# A nanobody against a Bacillaceae thioredoxin family protein

The target, a thioredoxin family protein from Bacillaceae: MMEWKLEQWREEVEKAESVFLYLYTPLCGTCMVASKMLTIITAMKPELKFGKMDMNYAKDLARQYQIESVPCLLVINNKEVKEKVYRFESVPHLLTICQSHTSL

The starting nanobody: EVQLLESGGGEVQPGGSLRLSCAASGFLVSERITSWYRQAPGKQREWVSTIWPDGVTAYAESVKGRFTISRDNAKNTLYLQMSSLRAEDTAVYYCATIEIDDDDDEELKVYRYWGQGTLVTVKP

This is the structural model for those sequences.
Amino acid sequence: MMEWKLEQWREEVEKAESVFLYLYTPLCGTCMVASKMLTIITAMKPELKFGKMDMNYAKDLARQYQIESVPCLLVINNKEVKEKVYRFESVPHLLTICQSHTSL
Amino acid sequence: EVQLLESGGGEVQPGGSLRLSCAASGFLVSERITSWYRQAPGKQREWVSTIWPDGVTAYAESVKGRFTISRDNAKNTLYLQMSSLRAEDTAVYYCATIEIDDDDDEELKVYRYWGQGTLVTVKP
């Protein structure tokens, strides 16, 4: 997953039908587990537009989308928030979520 | 030395069935995430199905209920049973696995390995 800054995030949302943003902080233990799961998904489906962002540099984005905690997977489809995922249960479960937002 | 060798492709009538095989070497199919992908002419390669080491399976929506992924651990072979085949299933089918390397802690390294592919043609 590529690290995105706010400018990159805005460009990707403008370009792509579906965009996935993983929000994390560096000293977050549960973020390490979530990151491993999402890395597997990006390897399985490399066509998905996936990025990650350190929430410490994204406070305005966190307020705009009302992000409650990290780890969080923010799912954008057609420039609208479709889902905010806070529970990283399993790779098969996350894959189902990602697939459901790319079939349109 | 990871190698994947697909077989079982061919021509079939609409509504027909085929079983694809993928002989693996250099790793155990029981210990890694293994998948089928396909690429139709003029399209991007797309994910079809995956089986996890614990036996959990997942399918692309377009093939759910028609395709079944399985493996034979004794033969170290991955299978894709395809039924109710349609024209849109015409593609080169690829077997794949990933290797995960987590020894840096900076970034998870993921290596993808592909077979050569086997052609499935569903007649009009």
């Amino acid at each position: 997953m590529m690290e995105w800054k706010l400018e990159q995030w805005r460009e990707e949302v403008e370009k792509a039908e579906s965009v996935f943003l993983y929000l994390y902080t560096p000293l977050c233990g549960t973020c390490m587990v979530a990151s491993k799961m999402l890395t597997i998904i990006t390897a399985m489906k490399p066509e998905l537009k996936f990025g990650k962002m350190d929430m410490n540099y994204a406070k305005d984005l966190a307020r705009q989308y009302q992000i409650e905690s990290v780890p969080c997977l923010l799912v954008i489809n057609n420039k609208e928030v479709k889902e905010k995922v806070y529970r990283f249960e399993s790779v098969p479960h996350l894959l189902t979520i990602c697939q459901s937002h790319t079939s349109l | 030395e990871v190698q994947l060798l697909e077989s079982g492709g061919g021509e079939v009538q609409p509504g027909g069935s085929l079983r694809l095989s993928c002989a693996a070497s250099g790793f155990l199919v029981s210990e890694r995430i293994t998948s089928w992908y396909r690429q139709a002419p003029g399209k991007q390669r797309e994910w079809v199905s995956t089986i996890w080491p614990d036996g959990v399976t997942a399918y692309a929506e377009s093939v759910k209920g028609r395709f079944t992924i399985s493996r034979d651990n004794a033969k170290n072979t991955l299978y894709l049973q395809m039924s109710s085949l349609r024209a849109e299933d015409t593609a080169v089918y690829y077997c794949a696995t990933i290797e995960i390397d987590d020894d840096d802690d900076e970034e998870l390294k993921v290596y993808r390995y592909w077979g050569q592919g086997t052609l499935v043609t569903v007649k009009p």

The site is largely helical. The binder's CDR2 loop lies against the target's hydrophobic M44, V91, P92 and L95, assisted by framework residues Y37 and W47. CDR3 covers target T39, I40 and A43 and forms salt bridges to K36 and K52. Numbering is sequential along each chain, following no antibody scheme.

All structures are computed, and each effect comes from comparing predicted interfaces rather than from measurement. Every round mutates the incumbent, the best design so far.

## Round 1: I to F at position 33, W to F at 52, D to Y at 102, R to A at 112

In this variant, predicted recognition of the target is poorer than in the starting design, which stays. The mutations remove binder D102's salt bridge with target K36 and the arginine that hydrogen-bonds to target A43's backbone. Either loss could matter, but no reliable pose emerges to show the new contacts.

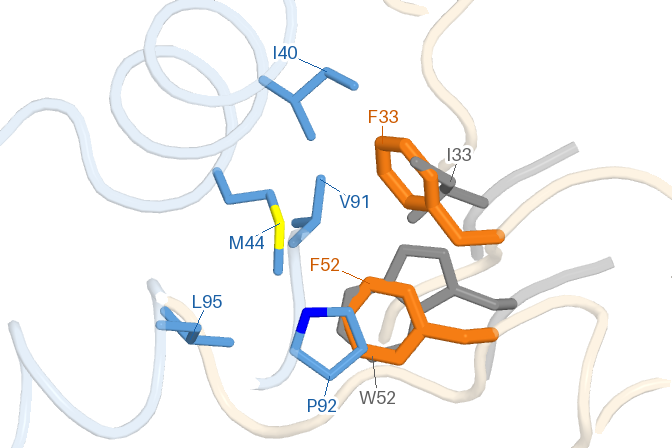
W to F at 52 and I to F at 33 near target I40, M44 and L95, with old side chains gray, new ones orange and target residues blue. Dashes in these pictures mark polar contacts in a single prediction; the description keeps to bonds found in a majority of the models.

## Round 2: W to F at position 52

The model suggests that this mutation alone leaves affinity higher than before, and it is kept. Phenylalanine retains the packing against target V91, P92 and L95 but relinquishes M44, which binder I33 now touches. The smaller ring may let neighboring residues settle more closely.

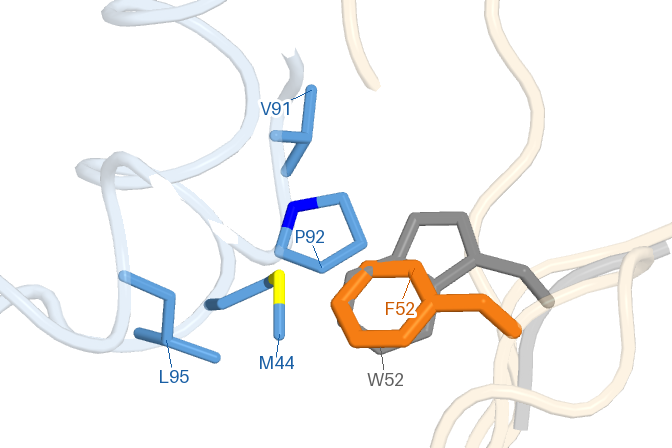
W to F at 52, with target M44, V91, P92 and L95.

## Round 3: Y to S at position 59

Serine here is likely a wash, so the incumbent stands. Both residues hydrogen-bond to target Q99 through their backbone, which probably makes the ring dispensable.

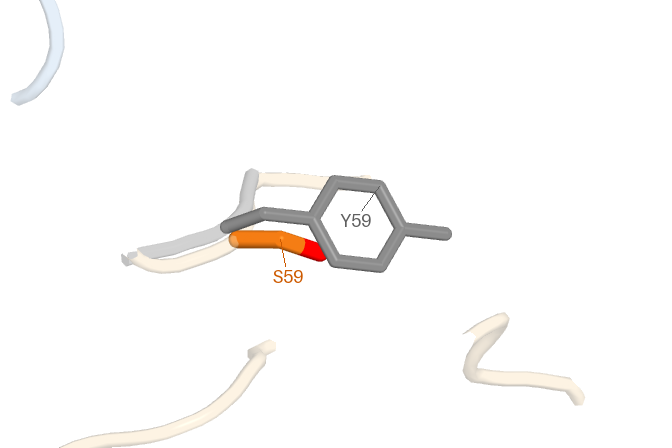
Y to S at 59, with no target residue near enough to draw.

## Round 4: F to Y at position 52, I to L at 100

This pair is predicted to render the binder far less potent at binding, and is dropped. In the incumbent, F52 rests on target V91, P92 and L95, and I100 on target I40. The variant cannot be placed with confidence. Burying tyrosine's hydroxyl in a nonpolar patch could be costly, although the round does not separate the two mutations.

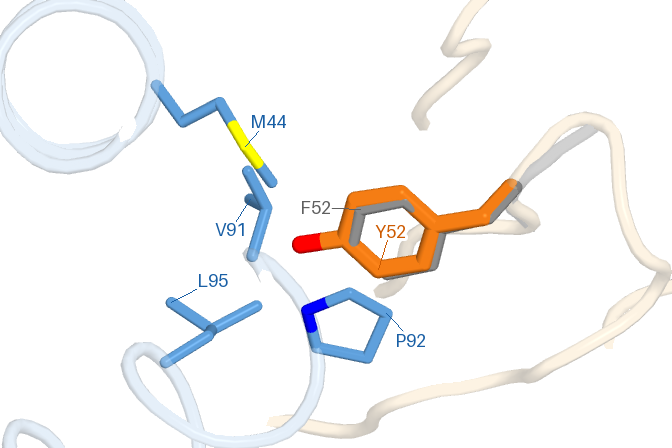
F to Y at 52, overlaid on the earlier pose beside target M44, V91, P92 and L95.

## Round 5: I to D at position 98, D to L at 104

With these mutations, modelled recognition is far poorer than in the incumbent, which remains. Binder I98 grazes target I40, while binder D104 has no lasting contact. The variant's pose is uncertain, but a plausible cause is the price of stripping water from a carboxylate beside a hydrophobic surface.

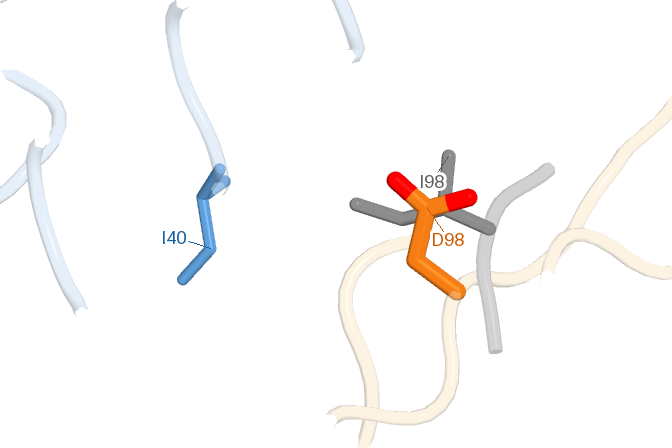
I to D at 98, with target I40.

## Round 6: A to V at position 58, L to F at 108

The model suggests that this pair raises affinity, and both mutations carry forward. Where alanine only brushes target L95, valine packs against both P92 and L95. Phenylalanine covers the same target K36, T39 and I40 as leucine. The added contact points toward position 58, though neither mutation is tested alone.

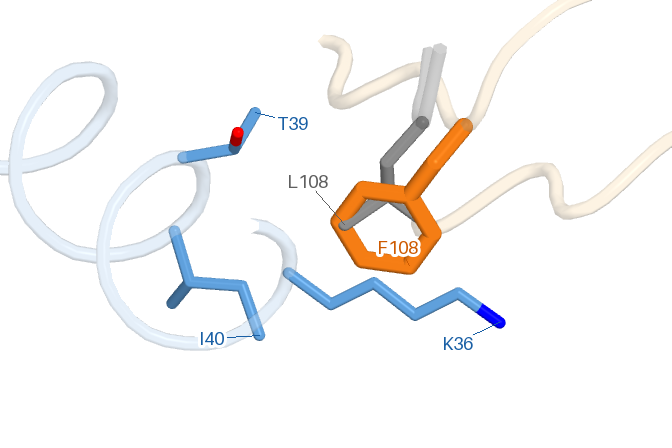
L to F at 108, with target K36, T39 and I40.

## Round 7: T to I at position 50, I to W at 100, D to E at 102, R to K at 112

Together these are likely a setback, and none is kept. Binder I50 and W100 still meet target M44 and I40 respectively, but E102 loses the salt bridge to target K36 despite keeping its charge. Binder K112 preserves the hydrogen bond to target A43 while losing the packing on A43 and P46. Binder W47 and V58 also part from target L95 and P92 respectively, so the cost may be spread widely.

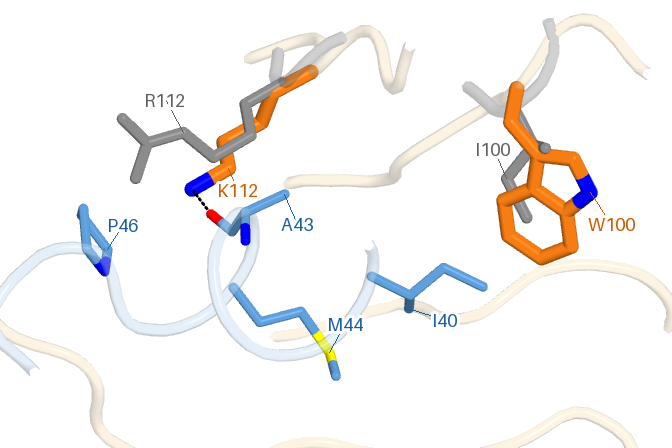
R to K at 112 and I to W at 100, with target I40, A43, M44 and P46.

## Round 8: E to W at position 106

Tryptophan is expected to render the binder neither more nor less potent at binding, and the incumbent stays. Glutamate has no steady partner, whereas the indole reaches target P26, C31 and M32. The contacts do not explain why this extra packing brings no gain.

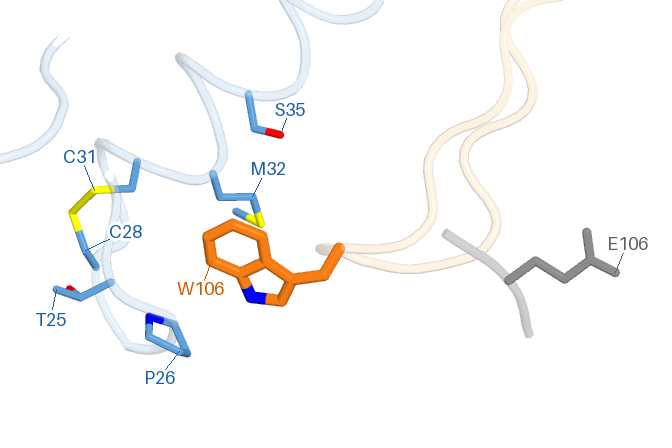
E to W at 106 near target P26, C31 and M32, with the earlier binder overlaid on the new pose.

## Round 9: F to I at position 108

In the isoleucine variant, predicted recognition roughly equals that of the incumbent, which is retained. The smaller side chain holds target K36 and T39 but lets go of I40. An aromatic ring appears unnecessary here.

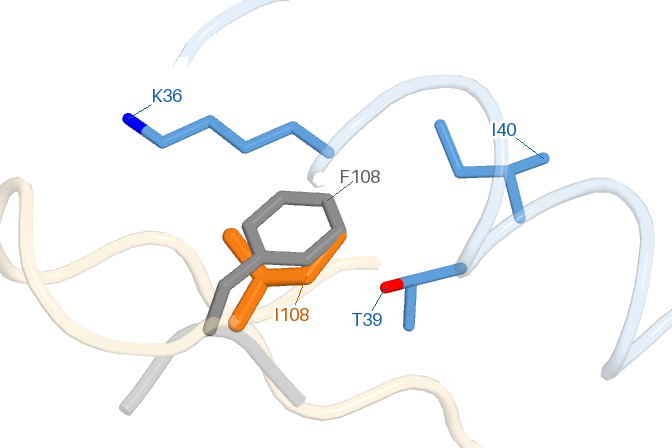
F to I at 108, with target K36, T39 and I40.

## Round 10: D to I at position 103

The model leaves affinity about where it was, and the mutation is not adopted. Neither residue engages the target steadily. Binder F108 exchanges target I40 for M32, apparently an even trade.

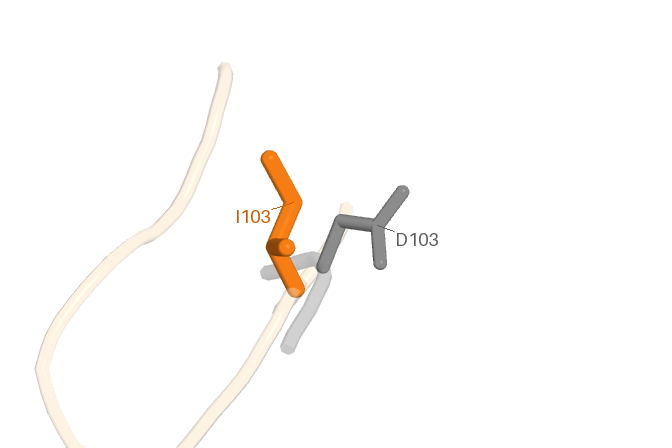
D to I at 103, with no target residue near enough to draw.

## Round 11: I to L at position 98

Leucine is likely an improvement, and this variant becomes the incumbent. Isoleucine's glancing touch on target I40 gives way to packing against M44, and binder D102 adds packing against target K36. Since the two side chains are isomers, shape is the probable reason: leucine branches one carbon farther from the backbone.

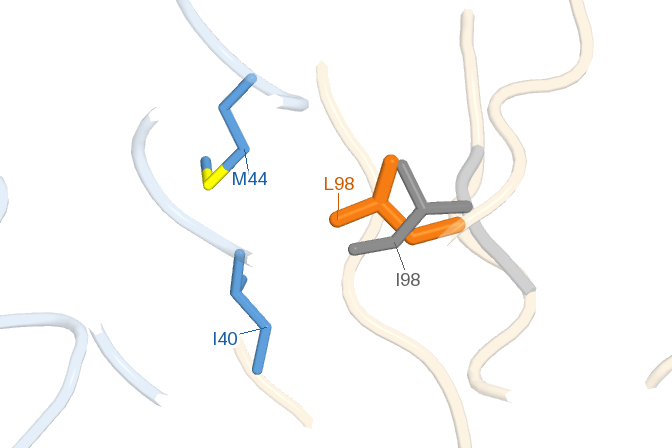
I to L at 98, with target I40 and M44.

## Round 12: F to Y at position 52, V to P at 56, L to V at 98, R to S at 112

These mutations render the binder far less potent in predicted binding, and are discarded. All four replace engaged residues: F52 and V56 around target P92, L98 on target M44, and R112 on the backbone of target A43 and M44. Without a trustworthy pose or separate tests, blame cannot be apportioned, although tyrosine at 52 again accompanies a large loss.

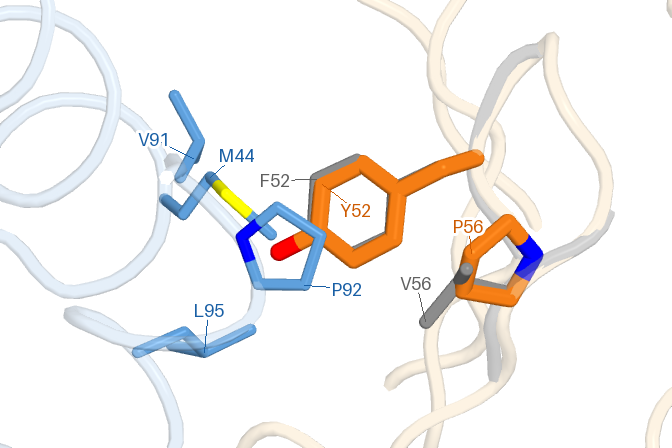
F to Y at 52 and V to P at 56, overlaid on the earlier pose beside target M44, V91, P92 and L95.

## Round 13: I to L at position 100, D to E at 101, E to W at 106, F to I at 108

In this variant, computed recognition is improved over the incumbent, and all four mutations carry forward. Binder W106 spreads across target Y24, P26, C31, M32 and S35, and binder D104 gains a backbone hydrogen bond to target K36. Binder L100 and I108 keep their predecessors' contacts, while position 101 remains unengaged.

The mutations at 106 and 108 are each neutral alone on an earlier incumbent, so any benefit from them may depend on their surroundings. Leucine's acceptance at 100 also casts suspicion on the tyrosine in round 4.

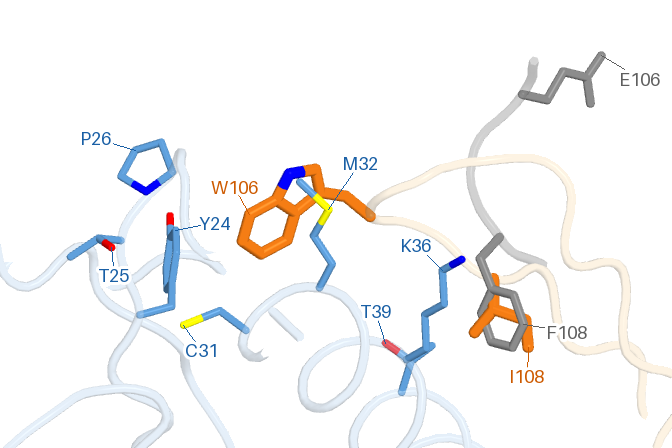
E to W at 106 and F to I at 108 near target Y24, P26, M32 and K36, with the earlier binder overlaid on the new pose.

## Round 14: L to A at position 98

Alanine is likely a major setback, so leucine stays. The methyl group fails to reach target M44. Binder I33 also slips from M44 to I40, and binder W47 and F52 lose target Q99 and L95 respectively. New contacts, including binder W47 on M44, apparently cannot compensate, suggesting that L98 supports the surrounding packing.

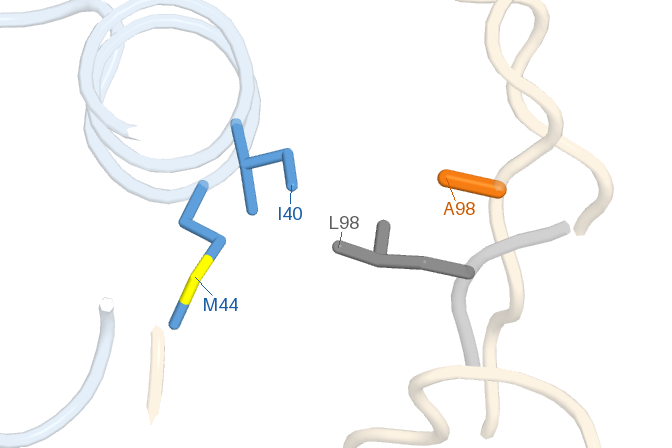
L to A at 98, with target I40 and M44.

## Round 15: Y to R at position 59

Arginine is predicted to make the binder neither more nor less potent at binding, and tyrosine remains. The backbone hydrogen bond to target Q99 fades to a marginal contact, which suggests that this bond contributes little by itself.

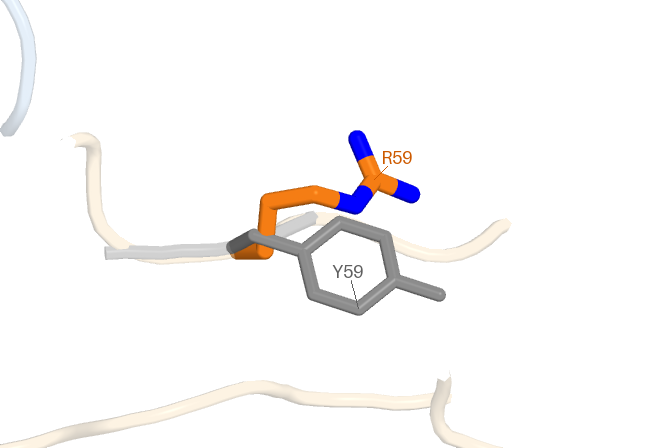
Y to R at 59, with no target residue near enough to draw.

## Round 16: V to W at position 58, Y to H at 59

In this double variant, predicted recognition falls far below that of the incumbent, which stands. Tryptophan keeps target L95 and T96 and hydrogen-bonds to Q99, but loses P92, while histidine makes no steady contact. Binder I33, W47 and F52 lose target M44, Q99 and L95 respectively. Because position 59 tolerates serine and arginine, excess bulk at 58 is the likelier cause.

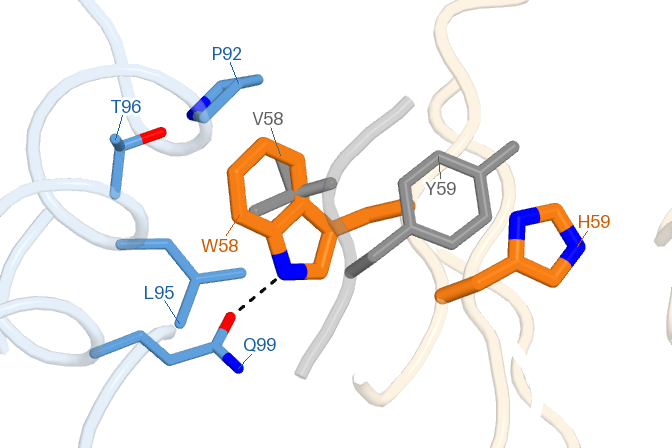
V to W at 58 and Y to H at 59, with target P92, L95, T96 and Q99.

## Round 17: D to N at position 104

The model suggests that asparagine leaves affinity essentially unchanged, and the incumbent is kept. The backbone hydrogen bond to target K36 survives without the charge. Binder W106 gains a backbone hydrogen bond to target S35 as binder D102 loses its packing against K36, changes that may offset each other.

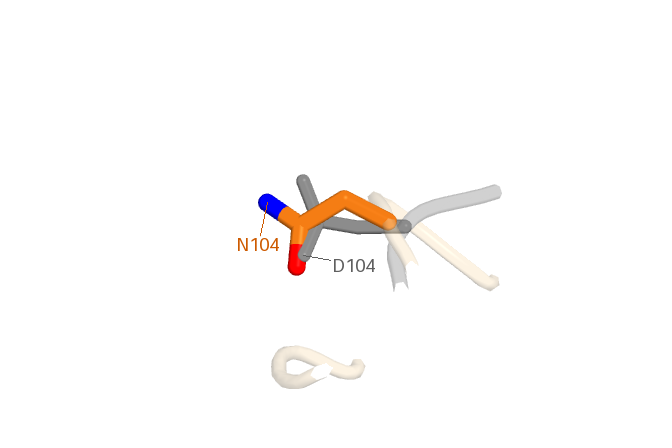
D to N at 104, with no target residue near enough to draw.

## What the target wants

The best design overall comes from round 13 and is predicted to bind far better than the start: EVQLLESGGGEVQPGGSLRLSCAASGFLVSERITSWYRQAPGKQREWVSTIFPDGVTVYAESVKGRFTISRDNAKNTLYLQMSSLRAEDTAVYYCATLELEDDDDWEIKVYRYWGQGTLVTVKP

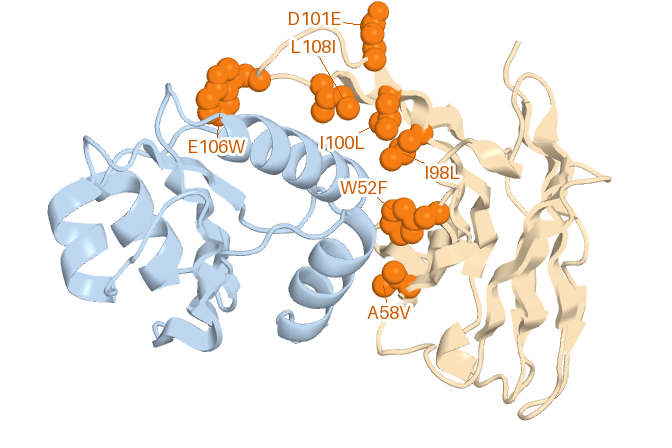
The final complex, with the target pale blue, the binder pale orange and side chains that differ from the start as orange spheres.

The predictions favor closely fitted hydrophobic side chains on the target's helices. Leucine at binder position 98 suits target M44, phenylalanine at 52 suits V91, P92 and L95, and a compact valine at 58 fits beside P92, L95 and T96. Medium-sized aliphatic residues at binder positions 100 and 108 suffice around target I40. Tryptophan at 106 extends the interface toward target P26 and M32, though it accompanies a gain only in combination.

The favored designs also retain binder D102 for its salt bridge with target K36, and binder R112 for its hydrogen bond to target A43, although neither is varied alone. Binder positions 59, 103 and 104, which use their backbone or make no contact, tolerate the single mutations tried.

The predictions argue most directly against shrinking position 98 to alanine. Combined mutations also caution against aspartate there, tyrosine at 52 and tryptophan at 58.